Target, a bacterial alpha-ribazole phosphatase (possibly a single domain of it): MARTLLLVRHACAAGDRRGRFVGRTDLPLSPEGLEQTHKLVPLIRALDPEVCYCSPLARARQTADILLRHLPLPVHIDDDLREIDFGQWECKTFEEVAVEDARAVEQWANFDHRFAFPGGESLGGFLARVRRIAKRLSDDPTSTVLVVTHGGMIRTMICHFLALRPRQYVLFDVAHAACAVIDLFDGRGVLKGLNLVSAEDR

Starting binder, a nanobody: QVQLVESGGGLVQAGGSLRLSCVVSGSGIRIYGTGWYRQAPGKQRELVAAITSRGRIDYVDSVKGRFTISKDNAKKTVYLQMNSLKPEDTADYFCNLLYSSGGIQEVWGQGTQVTVSS

In silico complex, binder last:
Amino acid sequence: MARTLLLVRHACAAGDRRGRFVGRTDLPLSPEGLEQTHKLVPLIRALDPEVCYCSPLARARQTADILLRHLPLPVHIDDDLREIDFGQWECKTFEEVAVEDARAVEQWANFDHRFAFPGGESLGGFLARVRRIAKRLSDDPTSTVLVVTHGGMIRTMICHFLALRPRQYVLFDVAHAACAVIDLFDGRGVLKGLNLVSAEDR
Amino acid sequence: QVQLVESGGGLVQAGGSLRLSCVVSGSGIRIYGTGWYRQAPGKQRELVAAITSRGRIDYVDSVKGRFTISKDNAKKTVYLQMNSLKPEDTADYFCNLLYSSGGIQEVWGQGTQVTVSS
């Protein structure tokens, strides 16, 4: 079944102001994001994926379209690959939310499963869909699987496959338009690379 | 450590042929792909041809129909057959390997010069 996962965070989105929560808000790629994605194409082609799973959000679909323009393979749009739904926190800064509701920020920082973003999803619900998509990816009949998704999803999937606790997602800084590589062995993962845009010359 | 050794470059007249070879040394590595790049004086290095571990092949448009990339897994060698050579093919040719040994890595050969005379 799947032996290698290529996890790509979509490139920079249009109208995304630094330091603001962007989850289900459906922003397309910025011109900078298009250029970032083009730089990633050679690495993805060299790793030669056989199938793609993609978030339905515009920024992810556009990233996948660029990566696969000259690499035809099946693409599965999967709703479970969406970013966290931040609800009322959407488009606010961390500072704005911290002033409005310090207790909520503490619960989120401690990854309390009961925490739910107001008007959004619970962390428990988010983890449930991470487990569902992780199983579908592992069970894919091809060897190398490309996944185009979001920062929160990738950080949490890394924790899932490495058998880390979900709150340890803070240990992984996931860059836009970059690739993480996980090799799978008997239901366990090994992180072979993080934030790759090109292989490093050693 | 992984090393690449290119050979087969030289001086050839326009319309002629050359075959470049790239021998991969090293064991215990997972190879994702190999390729040939070239760099003319004052120009950026560009992809010429690549072949992945699954056998998918890419060529830059300017060499399609003239160049053929192939590999011999038993000899750990990648070939570039260059036919109908033109003066604009004059460049240093570099072999490249994308592989995993502890992490995803890329290595380059030292290069072999190809000079195509009028």

The site on the target combines helical residues L43 and R45 to L47, the adjoining D48 to E50 loop, strand residues including T4, V181, D183 and K192, and a C-terminal stretch from L196 to R202. The nanobody sets CDR1 against T4, L47 and D183, CDR2 against the charged patch of R45, D48 and E50, and CDR3 against A46, L47, V181 and the C-terminal stretch. Residues are numbered sequentially along each chain, not by an antibody scheme.

All structures and outcomes here come from computation, and none has been checked by experiment. Each mutant is built on and compared with the working design, the best one up to that point.

## Mutant 1: R30I

R30I is predicted to diminish binding severely. In CDR1, R30 forms a salt bridge with the target's D183 and a hydrogen bond with T4, despite lying near the target's positive R3. Isoleucine can make neither interaction, and the mutant has no reliable modelled pose. This suggests that the arginine helps fix the whole nanobody in place.

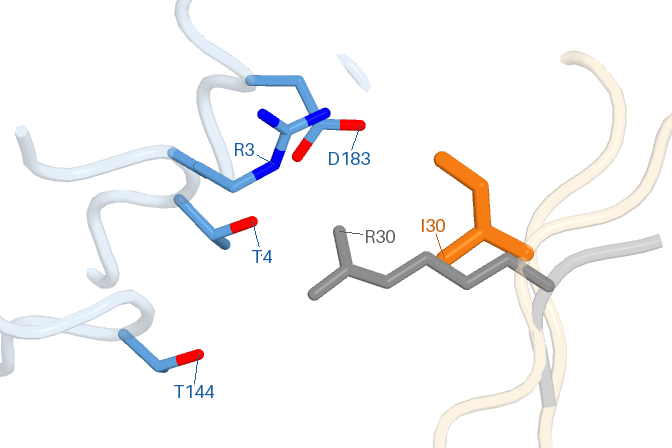
R30I beside target R3, T4, T144 and D183, with the old side chain in gray, the new one in orange and the target's residues in blue. The close-ups each come from a single predicted structure, whose polar contacts are dashed; the discussion ignores those that don't recur across predictions.

## Mutant 2: R30H

With R30H, predicted affinity falls. Histidine keeps no consistent contact with the target. Although polar, it is shorter than arginine and mostly uncharged at neutral pH, so reaching T4 and D183 probably takes both length and charge.

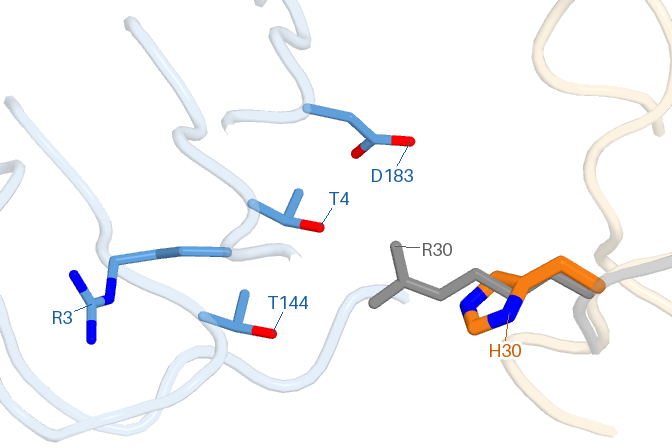
R30H with target R3, T4, T144 and D183.

## Mutant 3: S100T

S100T is predicted to be damaging. Serine and threonine at this CDR3 position both merely graze the target's K192, and the binder's Q105 even gains a hydrogen bond to the target's R202. The contacts do not explain the decline.

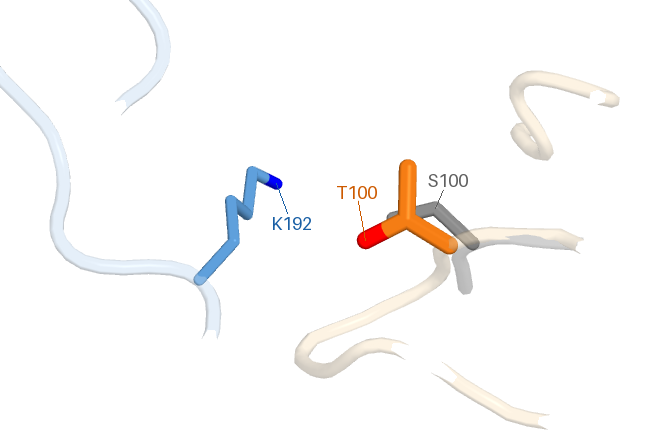
S100T next to target K192.

## Mutant 4: R54Q

Predicted affinity drops with R54Q. In CDR2, R54 forms salt bridges with the target's D48 and E50. Glutamine still lies against E50 and hydrogen-bonds to S143 and the D48 backbone, but neutral bonds appear to be a poor exchange for charge pairing on this acidic loop. In CDR3, I104 picks up contact with the target's K192, while E106 loses its backbone hydrogen bond to the target's E200.

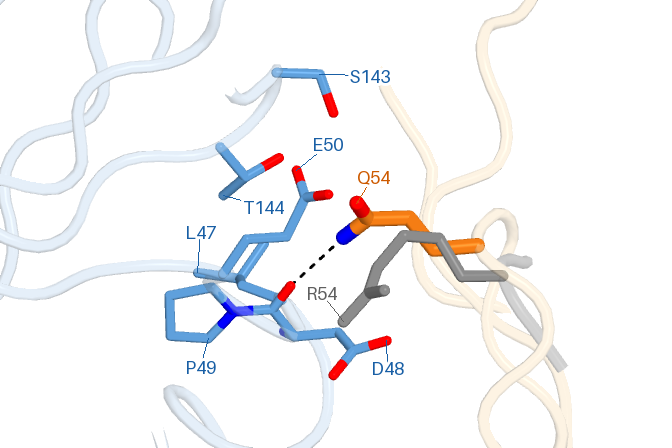
R54Q among target L47, D48, P49, E50, S143 and T144.

## Mutant 5: I104W

I104W is predicted to be highly damaging. I104, in CDR3, rests on the target's hydrophobic V181 and L196. With tryptophan the model finds no dependable placement for the nanobody, so there are no new contacts to inspect. The large, rigid ring may simply not fit where isoleucine does.

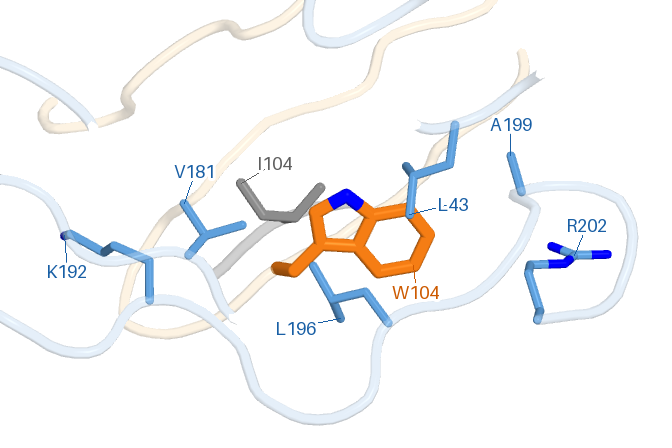
I104W with target L43, V181, K192, L196, A199 and R202.

## Mutant 6: T52R+D58E

T52R+D58E is predicted to diminish binding. In CDR2, T52 sits against the target's D48 and hydrogen-bonds to it. Arginine lies across R45, A46 and D48, but gives up that bond and brings a positive charge close to R45. E58 preserves the salt bridge that D58 makes with R45.

The pose shifts, and although some contacts form elsewhere, the binder's R56 loses its hold on the target's L71 and R45 backbone. Crowding and repulsion from R52 are plausible causes, but the edits are not tested separately.

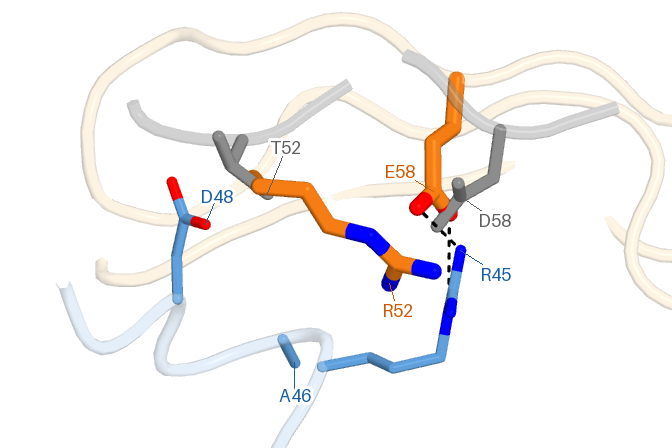
T52R+D58E against target R45, A46 and D48.

## Mutant 7: Y32W+E106Q

Y32W+E106Q is predicted to boost binding, and it becomes the working design. In CDR1, Y32 touches the target's L47, whereas the broader tryptophan covers T4 as well. In CDR3, Q106 keeps glutamate's contact with the target's A199 and its backbone bond to E200. It adds packing and a hydrogen bond with D201, plus a backbone bond to R202.

Nearby, the binder's I104 trades V181 for A199 and bonds to the E200 backbone, while L98 leaves L47. Wider aromatic coverage and removal of a negative charge beside D201 could both help, and this mutant cannot divide the credit.

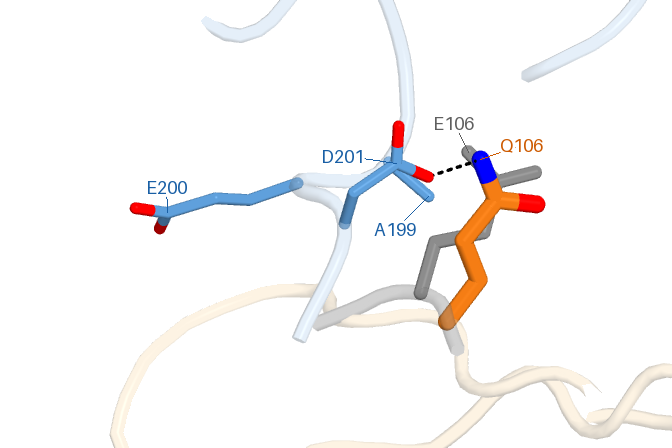
The E106Q edit with target A199, E200 and D201.

## Mutant 8: G33Q

Predicted affinity rises with G33Q, which is carried forward. Glycine at this CDR1 position has no lasting contact with the target, while glutamine rests against A46 on the helix. The benefit probably comes from filling empty space, since no hydrogen bond to the target appears. The binder's I104 also regains V181 and lets go of A199.

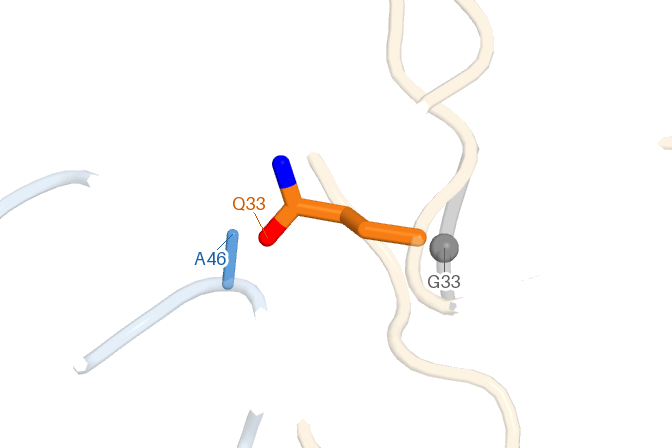
G33Q beside target A46.

## Mutant 9: D58Q+I104T

D58Q+I104T is predicted to be tolerated, with essentially no change, so the working design stays as it is. Q58 lies against the target's R45 without the former salt bridge. T104 keeps L196, gives up V181 and hydrogen-bonds to the K192 backbone. Meanwhile the binder's Q106 loses its contacts with D201 and its backbone bond to E200. The new bonds may offset these losses, but the effect of either edit alone is unknown.

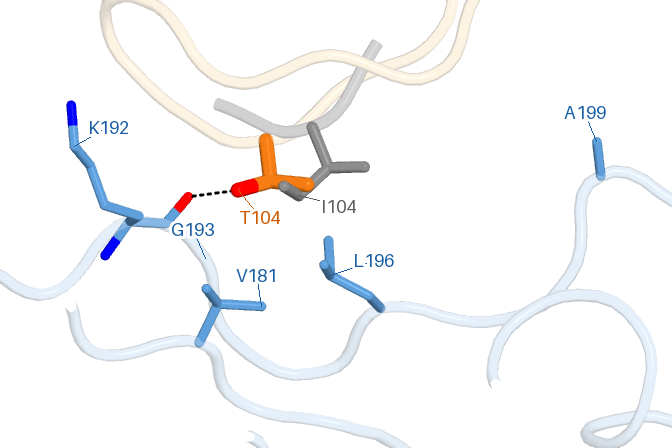
The I104T edit with target V181, K192, G193, L196 and A199.

## Mutant 10: L98V

L98V is predicted to be advantageous and joins the working design. Before the edit, L98 in CDR3 touches the target's A46 and A199, and the shorter valine keeps only A46. The binder's I104 now reaches A199, however, and Q106 hydrogen-bonds to that residue's backbone. A smaller side chain seems to let the rest of CDR3 settle against the C-terminal stretch.

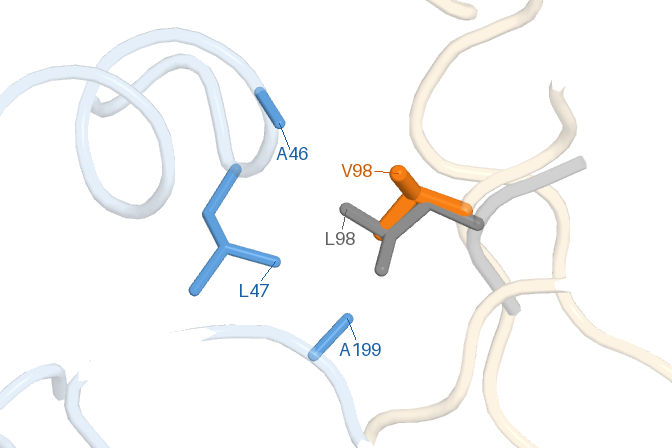
L98V with target A46, L47 and A199.

## Mutant 11: R30G+D58I

Predicted affinity falls steeply with R30G+D58I, and no trustworthy pose emerges. Glycine removes the side chain that bonds to the target's T4 and D183, and isoleucine removes the charge that pairs with R45. The earlier single edits at position 30 make the missing arginine a likely cause, though D58I may contribute.

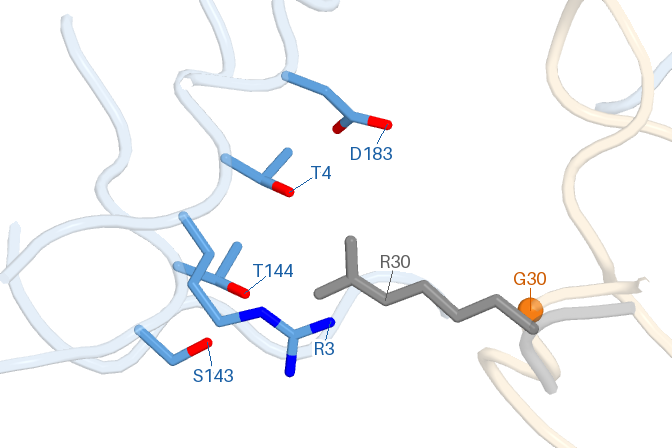
The R30G edit, with the mutant laid onto the earlier design's pose, near target R3, T4, S143, T144 and D183.

## Mutant 12: Q106E

Q106E, which restores the starting residue, is predicted to diminish binding. Glutamate retains contact with the target's A199 and the backbone bonds to E200 and R202. It loses the hydrogen bonds to D201 and the A199 backbone, and puts a negative charge near D201. Glutamine has nearly the same shape, so its advantage likely lies in being neutral and able to donate hydrogen bonds. This isolates a benefit of Q106 in the current design, while leaving the contribution of Y32W open.

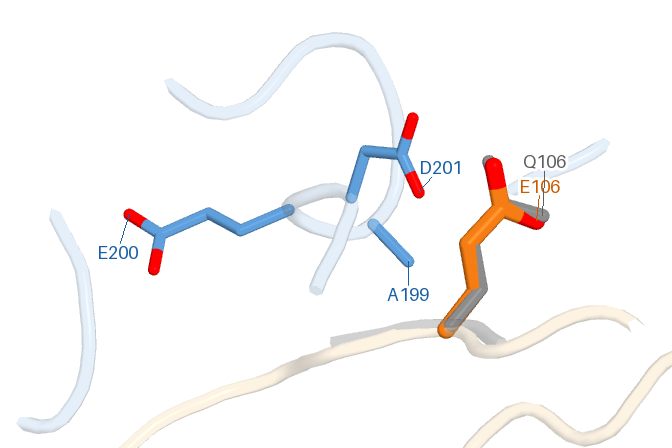
Q106E with target A199, E200 and D201.

## Mutant 13: W32L

W32L is predicted to be severely damaging. Tryptophan spans the target's T4 and L47, but leucine holds no stable contact and the pose shifts. The binder also loses the R30 hydrogen bond to T4, the R54 salt bridge to E50 and the I104 contact with V181. Since tyrosine and tryptophan both reach L47, a large aromatic ring here appears to help seat all three CDRs.

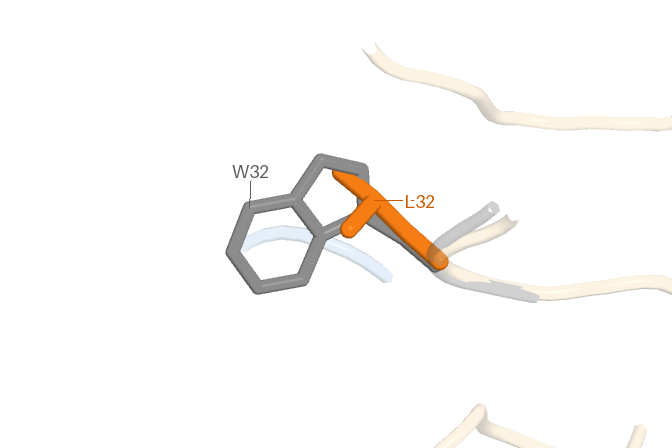
W32L, with the old binder laid onto the new pose and no target residue near enough to be drawn.

## Mutant 14: R56L

R56L lowers predicted affinity. In CDR2, R56 forms a salt bridge with the target's D48, hydrogen-bonds to the R45 backbone and lies against R45, D48 and L71. Leucine keeps only the packing against D48. It removes the like-charge pairing with R45, but that relief apparently cannot make up for arginine's reach and polar bonds.

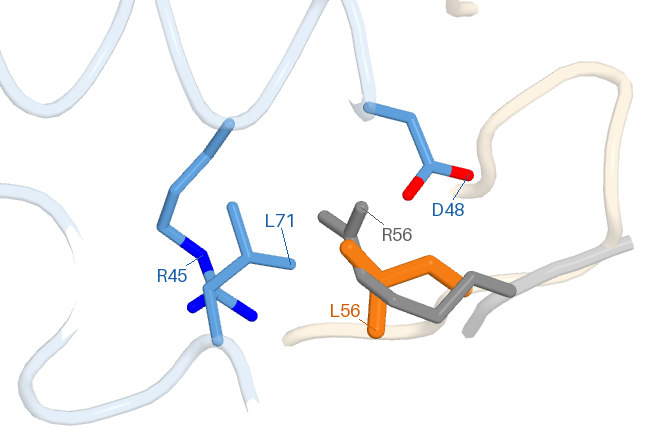
R56L with target R45, D48 and L71.

## Mutant 15: Q105D

Q105D is predicted to diminish binding. Q105, in CDR3, lies against the target's R202. Aspartate might seem a natural partner for that arginine, yet it makes no persistent contact. The binder's G102 gains a backbone hydrogen bond to the target's K192, but I104 loses A199 and its bond to E200, and Q106 loses its bond to the A199 backbone. Aspartate may be too short, or its charge unwelcome near E200 and D201.

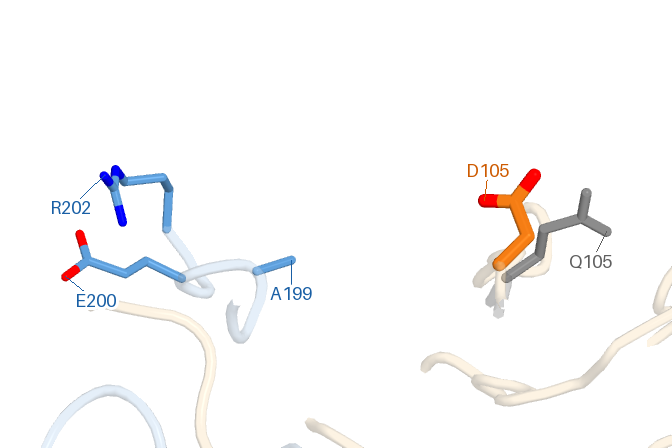
Q105D with target A199, E200 and R202.

## What this target wants

The best design overall is mutant 10, which carries Y32W+G33Q+L98V+E106Q. Its modelled interface is confident, and its predicted binding is far stronger than that of the starting nanobody.

Final sequence: QVQLVESGGGLVQAGGSLRLSCVVSGSGIRIWQTGWYRQAPGKQRELVAAITSRGRIDYVDSVKGRFTISKDNAKKTVYLQMNSLKPEDTADYFCNLVYSSGGIQQVWGQGTQVTVSS

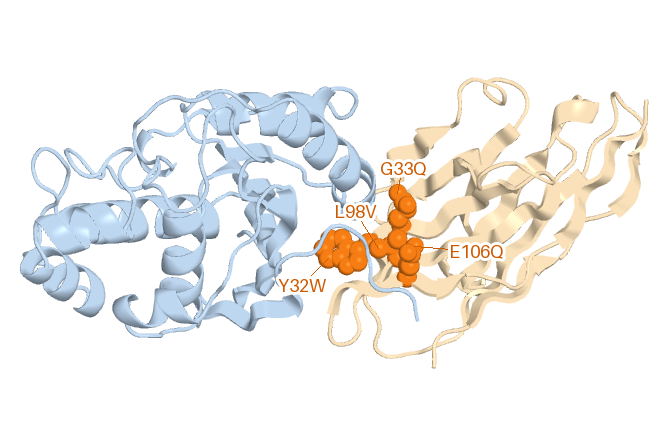
The whole final complex, with the target in pale blue, the binder in pale orange and the side chains that differ from the start as orange spheres.

In CDR1, the predictions favor arginine at 30 to engage the target's T4 and D183, a large aromatic at 32 over L47, and glutamine rather than glycine at 33 against A46. Removing the arginine or the ring is predicted to be costly.

In CDR2, they favor arginines at 54 and 56 facing the target's acidic D48 and E50. T52 and D58 supply a hydrogen bond to D48 and a salt bridge to R45, but neither is edited alone, so their importance is less certain.

In CDR3, they favor modest size and neutral side chains: valine at 98, serine over threonine at 100, isoleucine at 104 on the target's V181 and L196, and glutamines at 105 and 106 along A199 to R202. Threonine at 104 is predicted to be tolerated alongside D58Q. The predictions argue against a bulky ring at 104 and against acidic residues at 105 or 106, next to the target's own E200 and D201.